# Side-chain changes in a minibinder against a Eubacteriales acyl-ACP thioesterase

The target was an acyl-ACP thioesterase from Eubacteriales.

Target sequence: MYSIKERVRYSETDKTGHLTLTGIVNYFQDCSNFQSEELGVGMKFLNERHHGWILSAWQIIVERYPKLCEEIEVGTWPTAFNGLYGTRNFVMNDKHGKCVAYANSIWVFMDTERKRPAKPSKEDIEKYETEPELQMEYAPRKIALPETWEEKEPFSVQKSDIDTNGHVNNSRYVQMALEVADENMAVVQIRVEYKKSALYGDKIFPKMHSEERKVTVKLCDAEDKTFAVVELTGEEK

Starting binder sequence: DFDLDDYVLSDRTRRVVSDLLDRAERNGNPETVDAIEDFVRENANDEGRDDDEFLANLLFLVEWFSDD

The predicted pose of the binder on its target:
């Protein structure tokens, strides 16, 4: 397992003094990027080859949200390379080694010239060593959509939403969905399905469906095409 | 020009690829057609190819382009 030791930062907490769900996503994304960079198969390597890994889906389970200044260890490993796509697990542990959050993710290998999935070459993946999957209940990549939606107030992509790839950072879709849902439930699982990238200046037309313990948010463009689907699951209470 | 008969495929695999191409063409999905054809060109003649893995990837690729 590749891992990094971190301390929850002031800028990553909410008014309750706990690491946010978006903050957990950011720690996982950074851990994955650090591993790839250390192996020499990171962004520069892939871009020079007209290749890229794009995140297709998250499934993140949160046992507890760490507090401000809490010491944590974030770990990640690929679990499989299955031709056009790969799978990767994540863990976040407290300083005593107790798991506070864990995840599965699905990544699609892209030919960025042809703008479609492609099978990675041996050189793209040979530096990685796969490790066994976490023992968890795995959800499918595709999120089942409700038949009815409540339309929510549209908003525009901000400059601060854009990452180094020139697209909306994948964690920003989570933050957008949380804002749209405006729920006080304690989120214990989030699933995300990414469909297409949003750019600066795009207008997002959110849709929501709320159930007893589950909120589904679909972030759409003006043509009703989907950027991302986010499913938030709360505690039983 | 794409011709599926140029590739050595099992009868099962050939039938699945043909069915997916026919559906994509009838539905007016040119991106999906191009993606299937490119996938076959790039992967069908790989030495040691596993048919089940090939089909799983092909189905994933078709799902990738779905609009649902």
């Amino acid at each position: 397992m590749y891992s990094i030791k971190e301390r929850v930062r002031y800028s990553e907490t909410d008014k309750t003094g706990h690491l946010t769900l978006t903050g957990i996503v950011n720690y996982f994304q950074d851990c994955s990027n650090f591993q790839s960079e250390e192996l020499g198969v990171g962004m520069k390597f892939l871009n020079e080859r007209h290749h890229g890994w794009i995140l297709s889906a998250w499934q993140i389970i949160v046992e507890r949200y760490p507090k401000l200044c809490e010491e944590i260890e974030v770990g990640t490993w690929p679990t499989a390379f299955n031709g056009l796509y790969g799978t990767r697990n994540f863990v976040m542990n407290d300083k005593h080694g107790k798991c506070v959050a864990y995840a599965n993710s699905i990544w699609v290998f892209m030919d960025t010239e042809r703008k479609r999935p492609a099978k990675p070459s041996k050189e793209d993946i040979e530096k990685y060593e796969t490790e066994p999957e976490l023992q968890m209940e795995y959800a499918p990549r595709k999120i089942a959509l409700p038949e009815t939606w409540e339309e929510k107030e549209p908003f525009s992509v901000q400059k601060s939403d854009i990452d180094t790839n020139g697209h909306v950072n994948n964690s920003r879709y989570v933050q957008m969905a949380l804002e749209v849902a405006d729920e006080n439930m304690a989120v214990v699982q989030i699933r995300v399905e990414y469909k297409k990238s949003a750019l600066y200046g795009d207008k997002i037309f959110p849709k929501m469906h709320s159930e007893e313990r589950k909120v589904t948010v679909k972030l759409c463009d003006a043509e009703d095409k989907t950027f991302a689907v986010v499913e938030l699951t709360g505690e039983e209470k | 020009d794409f011709d599926l008969d140029d590739y050595v495929l099992s009868d099962r695999t050939r039938r699945v690829v043909s069915d997916l191409l026919d559906r994509a063409e009838r539905n007016g999905n040119p991106e999906t057609v191009d993606a299937i054809e490119d996938f076959v060109r790039e992967n069908a003649n790989d030495e040691g190819r596993d048919d089940d893995e090939f089909l799983a990837n092909l189905l994933f690729l078709v799902e990738w382009f779905s609009d649902d």

All structures and binding effects described here were predicted by computation, not measured in the laboratory.

## E63P

Our calculations indicated that E63P strongly disfavored complex formation relative to the starting design, which remained the incumbent. Binder E63, in helix 3, had packed against target R141 and K142 and formed a salt bridge with R141. The variant could not be placed reliably on the target. Proline removes the charge and lacks the backbone NH that a helix needs, so it may have distorted this part of the binder.

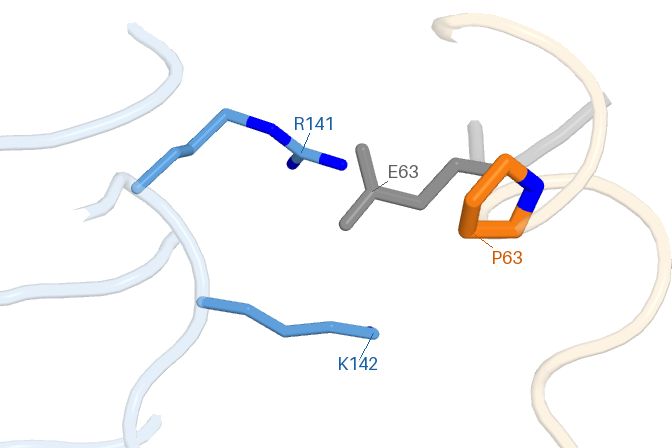
E63P, laid onto the earlier design's pose near target R141 and K142, with the old side chain in gray, the new one in orange and target residues in blue. These views use one predicted model apiece and draw its polar contacts as dashes; the text counts only contacts that most of the models share.

## E42M and L61K

Against the incumbent, the E42M/L61K variant lost heavily on predicted affinity and was discarded. Binder E42, in helix 2, had paired with target R114, while L61, in helix 3, had rested on target L84 and P117. No dependable binding arrangement emerged. Methionine cannot form a salt bridge, and lysine brings charge to a nonpolar patch, so either change could have been responsible.

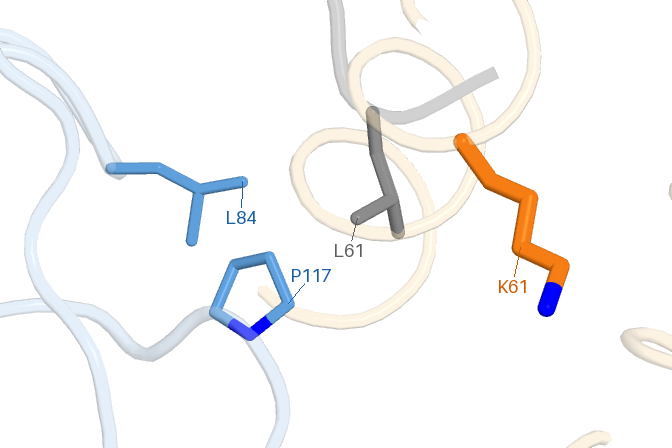
L61K beside target L84 and P117.

## L61F

When L61F was applied, predicted binding weakened, and leucine was kept. The phenylalanine still met target L84 and P117 and also reached R116. Near the binder's C terminus, however, S66 lost its backbone hydrogen bond to target K195, and D67 its salt bridge with target K225. The larger ring may have shifted how helix 3 sat on the target.

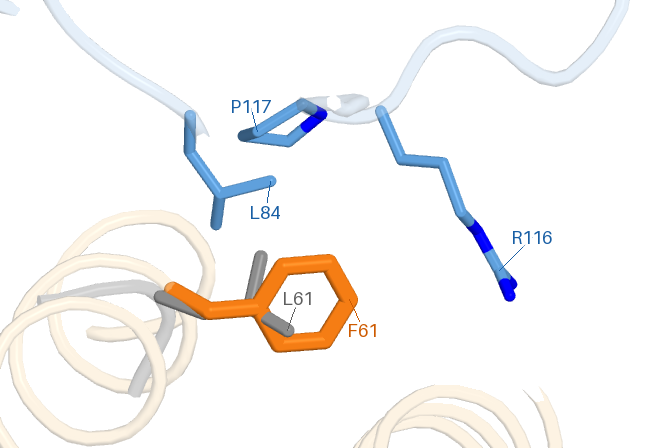
L61F with target L84, R116 and P117.

## D38Y and N43L

Judged against the incumbent, D38Y with N43L diminished predicted binding and was not retained. In binder helix 2, D38 had formed a salt bridge with target R116; tyrosine instead lay against R116 and A118 and hydrogen-bonded to the K119 backbone. Binder N43 had only grazed target K119, whereas leucine packed against it and G83.

Elsewhere, binder E42 lost its pairing with target R114, and binder E63 gained one with target K142 but came close to the like-charged E193. The new packing apparently did not repay the lost charge pairs on helix 2.

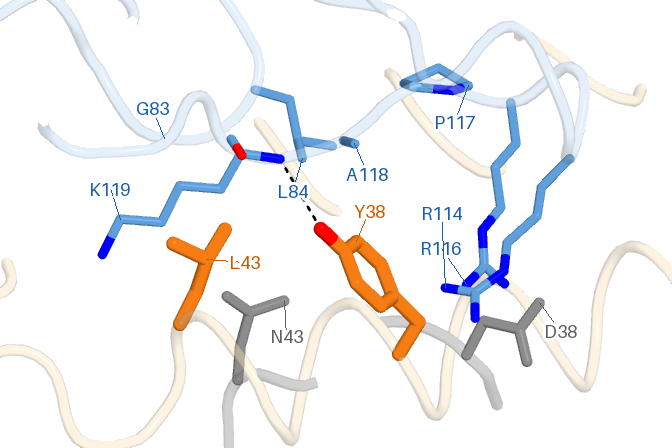
D38Y and N43L among target G83, R114, R116, A118 and K119.

## N57L and E63Y

Modeling suggested that, upon N57L and E63Y, the binder lost much of its affinity, so the incumbent stood. Binder N57, in helix 3, had hydrogen-bonded to the backbone of target N82 and L84, which a leucine side chain cannot do. Tyrosine at 63 removed the charge that had paired with target R141. The modeled complex was too uncertain to reveal new contacts, and the two effects could not be separated.

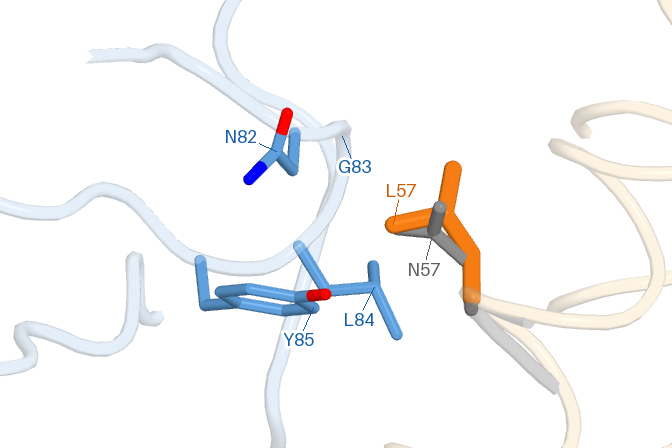
N57L, laid onto the earlier design's pose beside target N82, G83, L84 and Y85.

## L20A and F65Y

Our calculations indicated that L20A with F65Y favored complex formation, and this variant became the incumbent. Binder position 20, in helix 1, had no consistent contact with the target as either residue. In helix 3, F65 had only brushed target R116, but Y65 packed against P117, and binder F60 gained contact with target I106. Aromatic rings sit well against proline, making the tyrosine a plausible contributor, although an indirect effect of L20A could not be excluded.

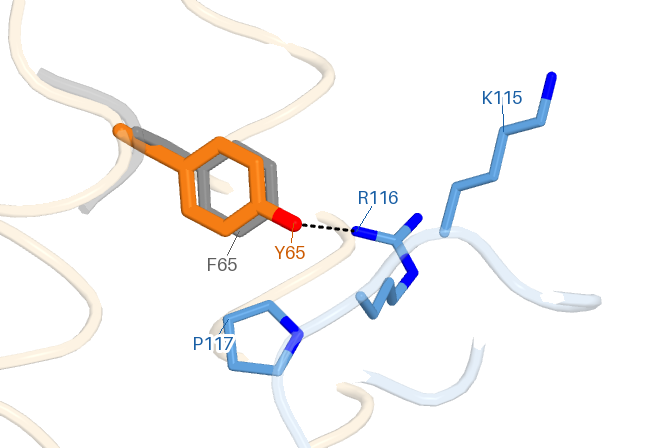
F65Y next to target K115, R116 and P117.

## L61E and E63H

Against the incumbent, the L61E/E63H variant fell far behind on predicted affinity and was dropped. It yielded no trustworthy model of the complex. Glutamate put a charge where binder L61 had covered target L84 and P117, and histidine gave up the acidic partner of target R141. The result echoed the earlier variant with lysine at 61, though each carried a second change.

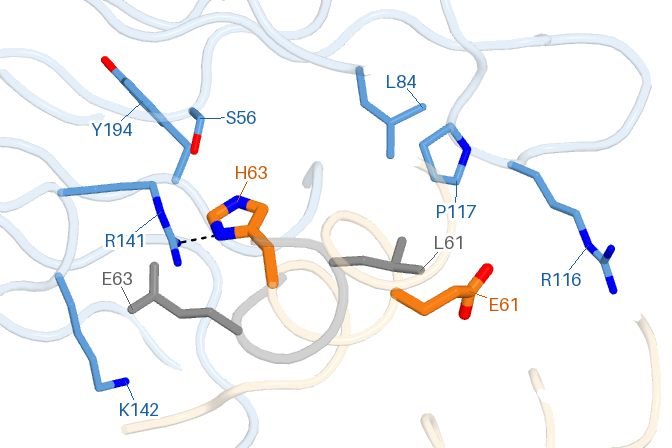
L61E and E63H with target L84, P117, R141 and K142.

## E53D and L61A

With E53D and L61A applied, predicted binding weakened sharply, and neither was kept. Binder E53, in helix 3, had lain at the fringe of target N82 and G83, and aspartate preserved its charge. Alanine removed most of the side chain that had reached target L84 and P117. The binder's position became uncertain; lost nonpolar packing was the likelier cause, but was not tested alone.

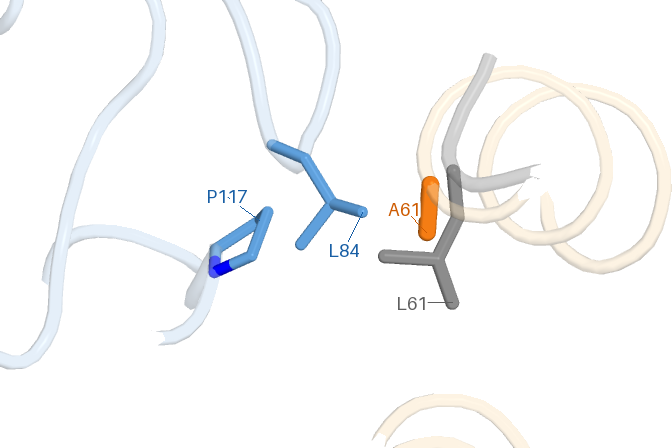
L61A facing target L84 and P117.

## N43E and E63I

Judged against the incumbent, N43E with E63I reduced predicted binding and was set aside. Binder E43 turned a marginal contact with target K119 into a salt bridge. Binder I63, however, only skimmed target R141 and K195, giving up the glutamate's packing and charge pairing. Binder F60 also left target I106, and D68 lost its links to target K218 and T226 while gaining a backbone hydrogen bond with K142. The losses around helix 3 may have outweighed the new salt bridge.

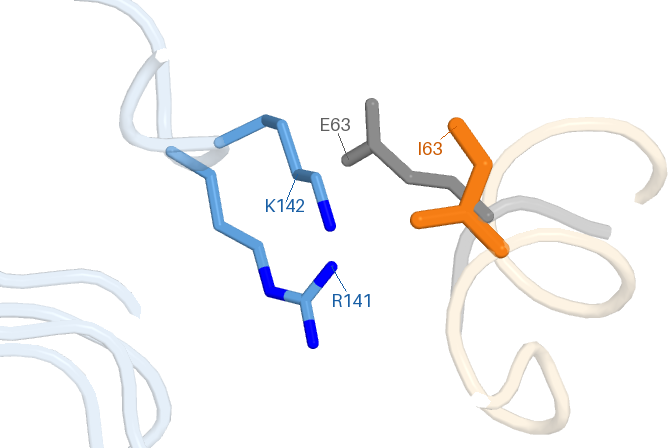
E63I near target R141 and K142.

## D34E and W64Y

Modeling suggested that, upon D34E and W64Y, the binder retained about the same affinity, leaving the incumbent in place. In binder helix 2, the longer E34 formed a salt bridge with target R116, which aspartate had scarcely reached. In helix 3, Y64 kept the tryptophan's packing against target V108 and P117 and also met M110. The added contacts brought no evident net benefit.

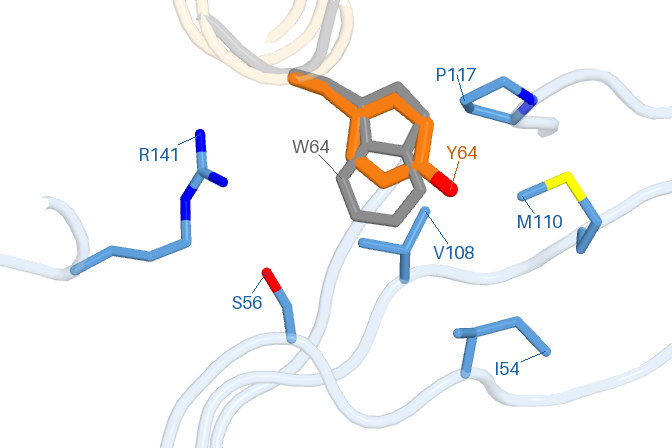
W64Y with target V108, M110 and P117.

## N57D

Our calculations indicated that N57D disfavored complex formation, so asparagine stayed. The aspartate still touched target L84, but the hydrogen bonds to the N82 and L84 backbone disappeared. Binder F39 also lost contact with L84, and F60 traded target I106 for L84. Aspartate resembles asparagine in shape but cannot donate hydrogen bonds to backbone carbonyls, which probably explained the loss.

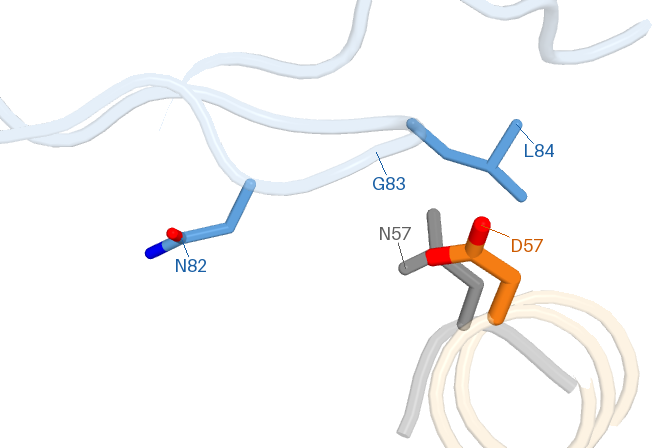
N57D against target N82, G83 and L84.

## A35Q

Against the incumbent, the A35Q variant lost on predicted affinity and was rejected. Binder A35, in helix 2, had made only slight contact with target R116, whereas glutamine packed against it. No other contact changed, so the contacts did not explain the decline.

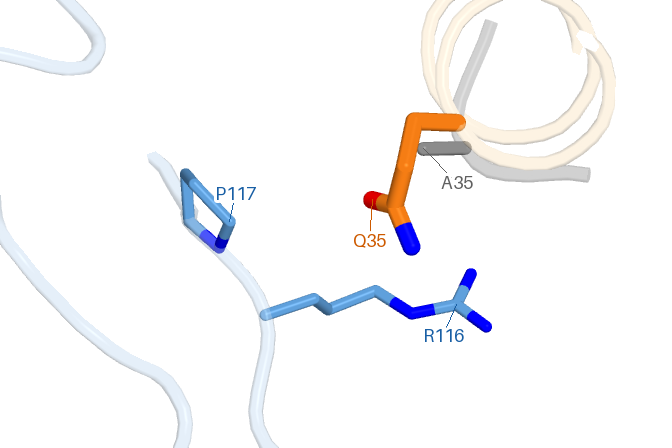
A35Q beside target R116 and P117.

## L61M

When L61M was applied, binding was predicted to weaken, and leucine was again kept. Binder M61 made only glancing contact with target L84 and no longer packed against P117. Methionine is nonpolar but unbranched and flexible. Together with the phenylalanine result, this suggested that the site depended on leucine's shape as well as its hydrophobicity.

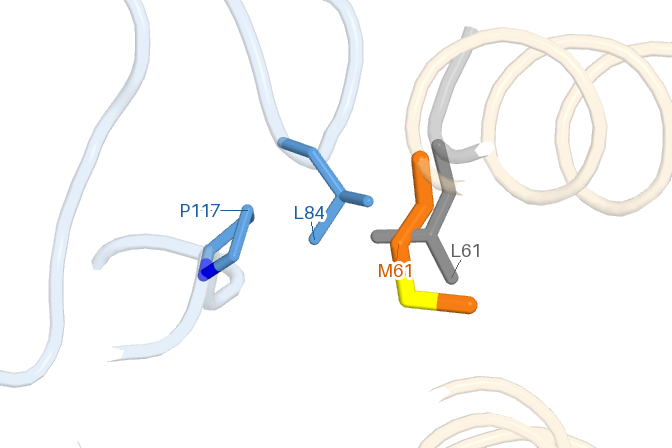
L61M with target L84 and P117.

## E42D and E63G

Judged against the incumbent, E42D with E63G left predicted binding about the same and was not adopted. Binder D42 preserved the salt bridge to target R114, against which binder D38 now also packed. G63 lost the glutamate's packing and salt bridge, and binder D68 let go of target K218 and T226. Unless the helix 2 change compensated, the pairing with R141 was dispensable, so its loss alone probably did not explain the earlier declines involving position 63.

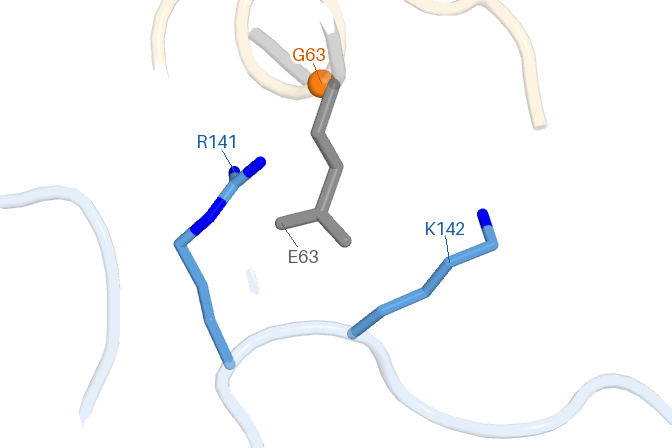
E63G near target R141 and K142.

## F39W

Modeling suggested that, upon F39W, affinity was essentially retained, and the incumbent was unchanged. Either ring at this helix 2 position rested on target L84. Binder F60 lost contact with target I106, and D68 its hydrogen bond to target T226, at no apparent net cost. The position seemed to tolerate a larger aromatic without profiting from it.

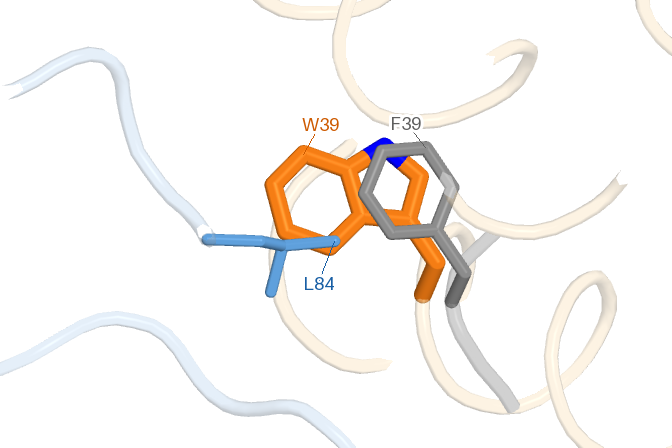
F39W against target L84.

## E63W

Our calculations indicated that E63W favored complex formation, making this variant the new incumbent. Binder W63 gave up the salt bridge but kept the packing against target R141 and K142, and extended to S56, A57 and E193. It hydrogen-bonded to E193 and, through its backbone, to K195.

Nearby, binder W64 gained a hydrogen bond to target S56, S66 gained one to K195, and D67 packed against K225, although D68 lost its links to K218 and T226. The indole probably suited this site because its broad face can lie against arginine and lysine side chains while its NH donates a hydrogen bond to glutamate.

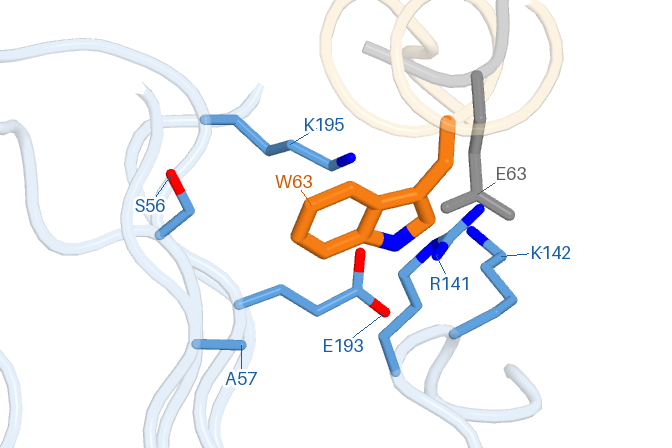
E63W among target S56, A57, R141, K142, E193 and K195.

## L59E and W64L

Against the incumbent, the L59E/W64L variant won on predicted affinity, and both changes were carried forward. Binder position 59, in helix 3, stayed at the edge of target R141. L64 kept contact with target V108 but gave up the tryptophan's packing against M110 and P117 and its hydrogen bond to S56. Binder N43 also lost a hydrogen bond to target K119.

These losses did not account for the gain. Glutamate may have complemented the basic surface, or leucine may have eased crowding beside binder W63, but neither change was tested alone.

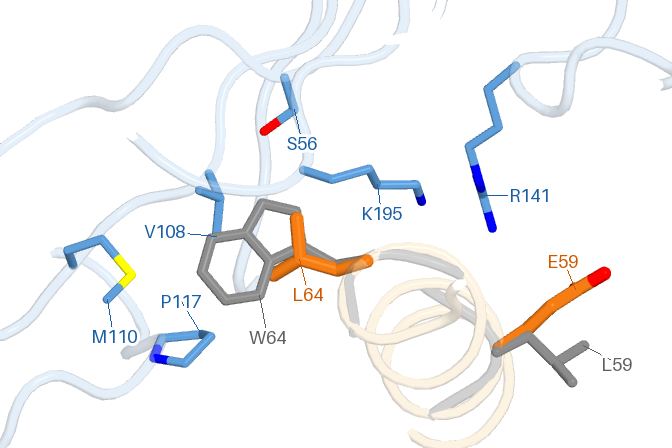
W64L and L59E with target S56, V108, M110, P117 and R141.

## Final design

The best design overall combined L20A, L59E, E63W, W64L and F65Y. It was predicted to bind far better than the starting design, and its interface was modeled with confidence.

Final binder sequence: DFDLDDYVLSDRTRRVVSDALDRAERNGNPETVDAIEDFVRENANDEGRDDDEFLANLEFLVWLYSDD

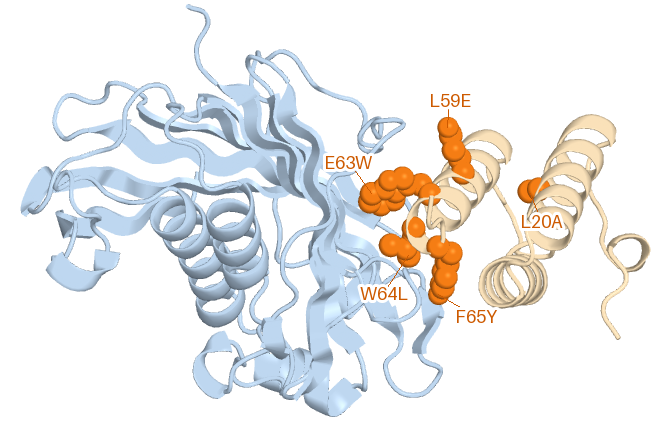
The final complex, with the target in pale blue, the binder in pale orange and the side chains that differ from the start as orange spheres.

## What the predictions favor against this target

The predictions favor an interface carried mainly by binder helix 3. Position 57 called for asparagine, to bond with the backbone of target N82 and L84, and position 61 for leucine, to cover L84 and P117. Position 63 did best with tryptophan between target R141 and E193. Around these, binder F60 (never varied) packed against target Y85, V108 and R141, L64 against V108, and Y65 against P117; the last two entered only alongside other changes.

On helix 2, the favored design had an aromatic at 39 against target L84, a small residue at 35, and acidic residues at 31, 38 and 42 pairing with target R116 and R114. Its polar tail, S66 to D68, engaged target K195, K225, T226, K142 and K218.

The predictions argue against proline at 63, loss of the amide at 57, glutamine at 35, and phenylalanine or methionine at 61. Charged or small residues at 61 and removal of the helix 2 acids at 38 or 42 also fared poorly, though only in paired changes. Additional contacts alone did not reliably improve predicted binding.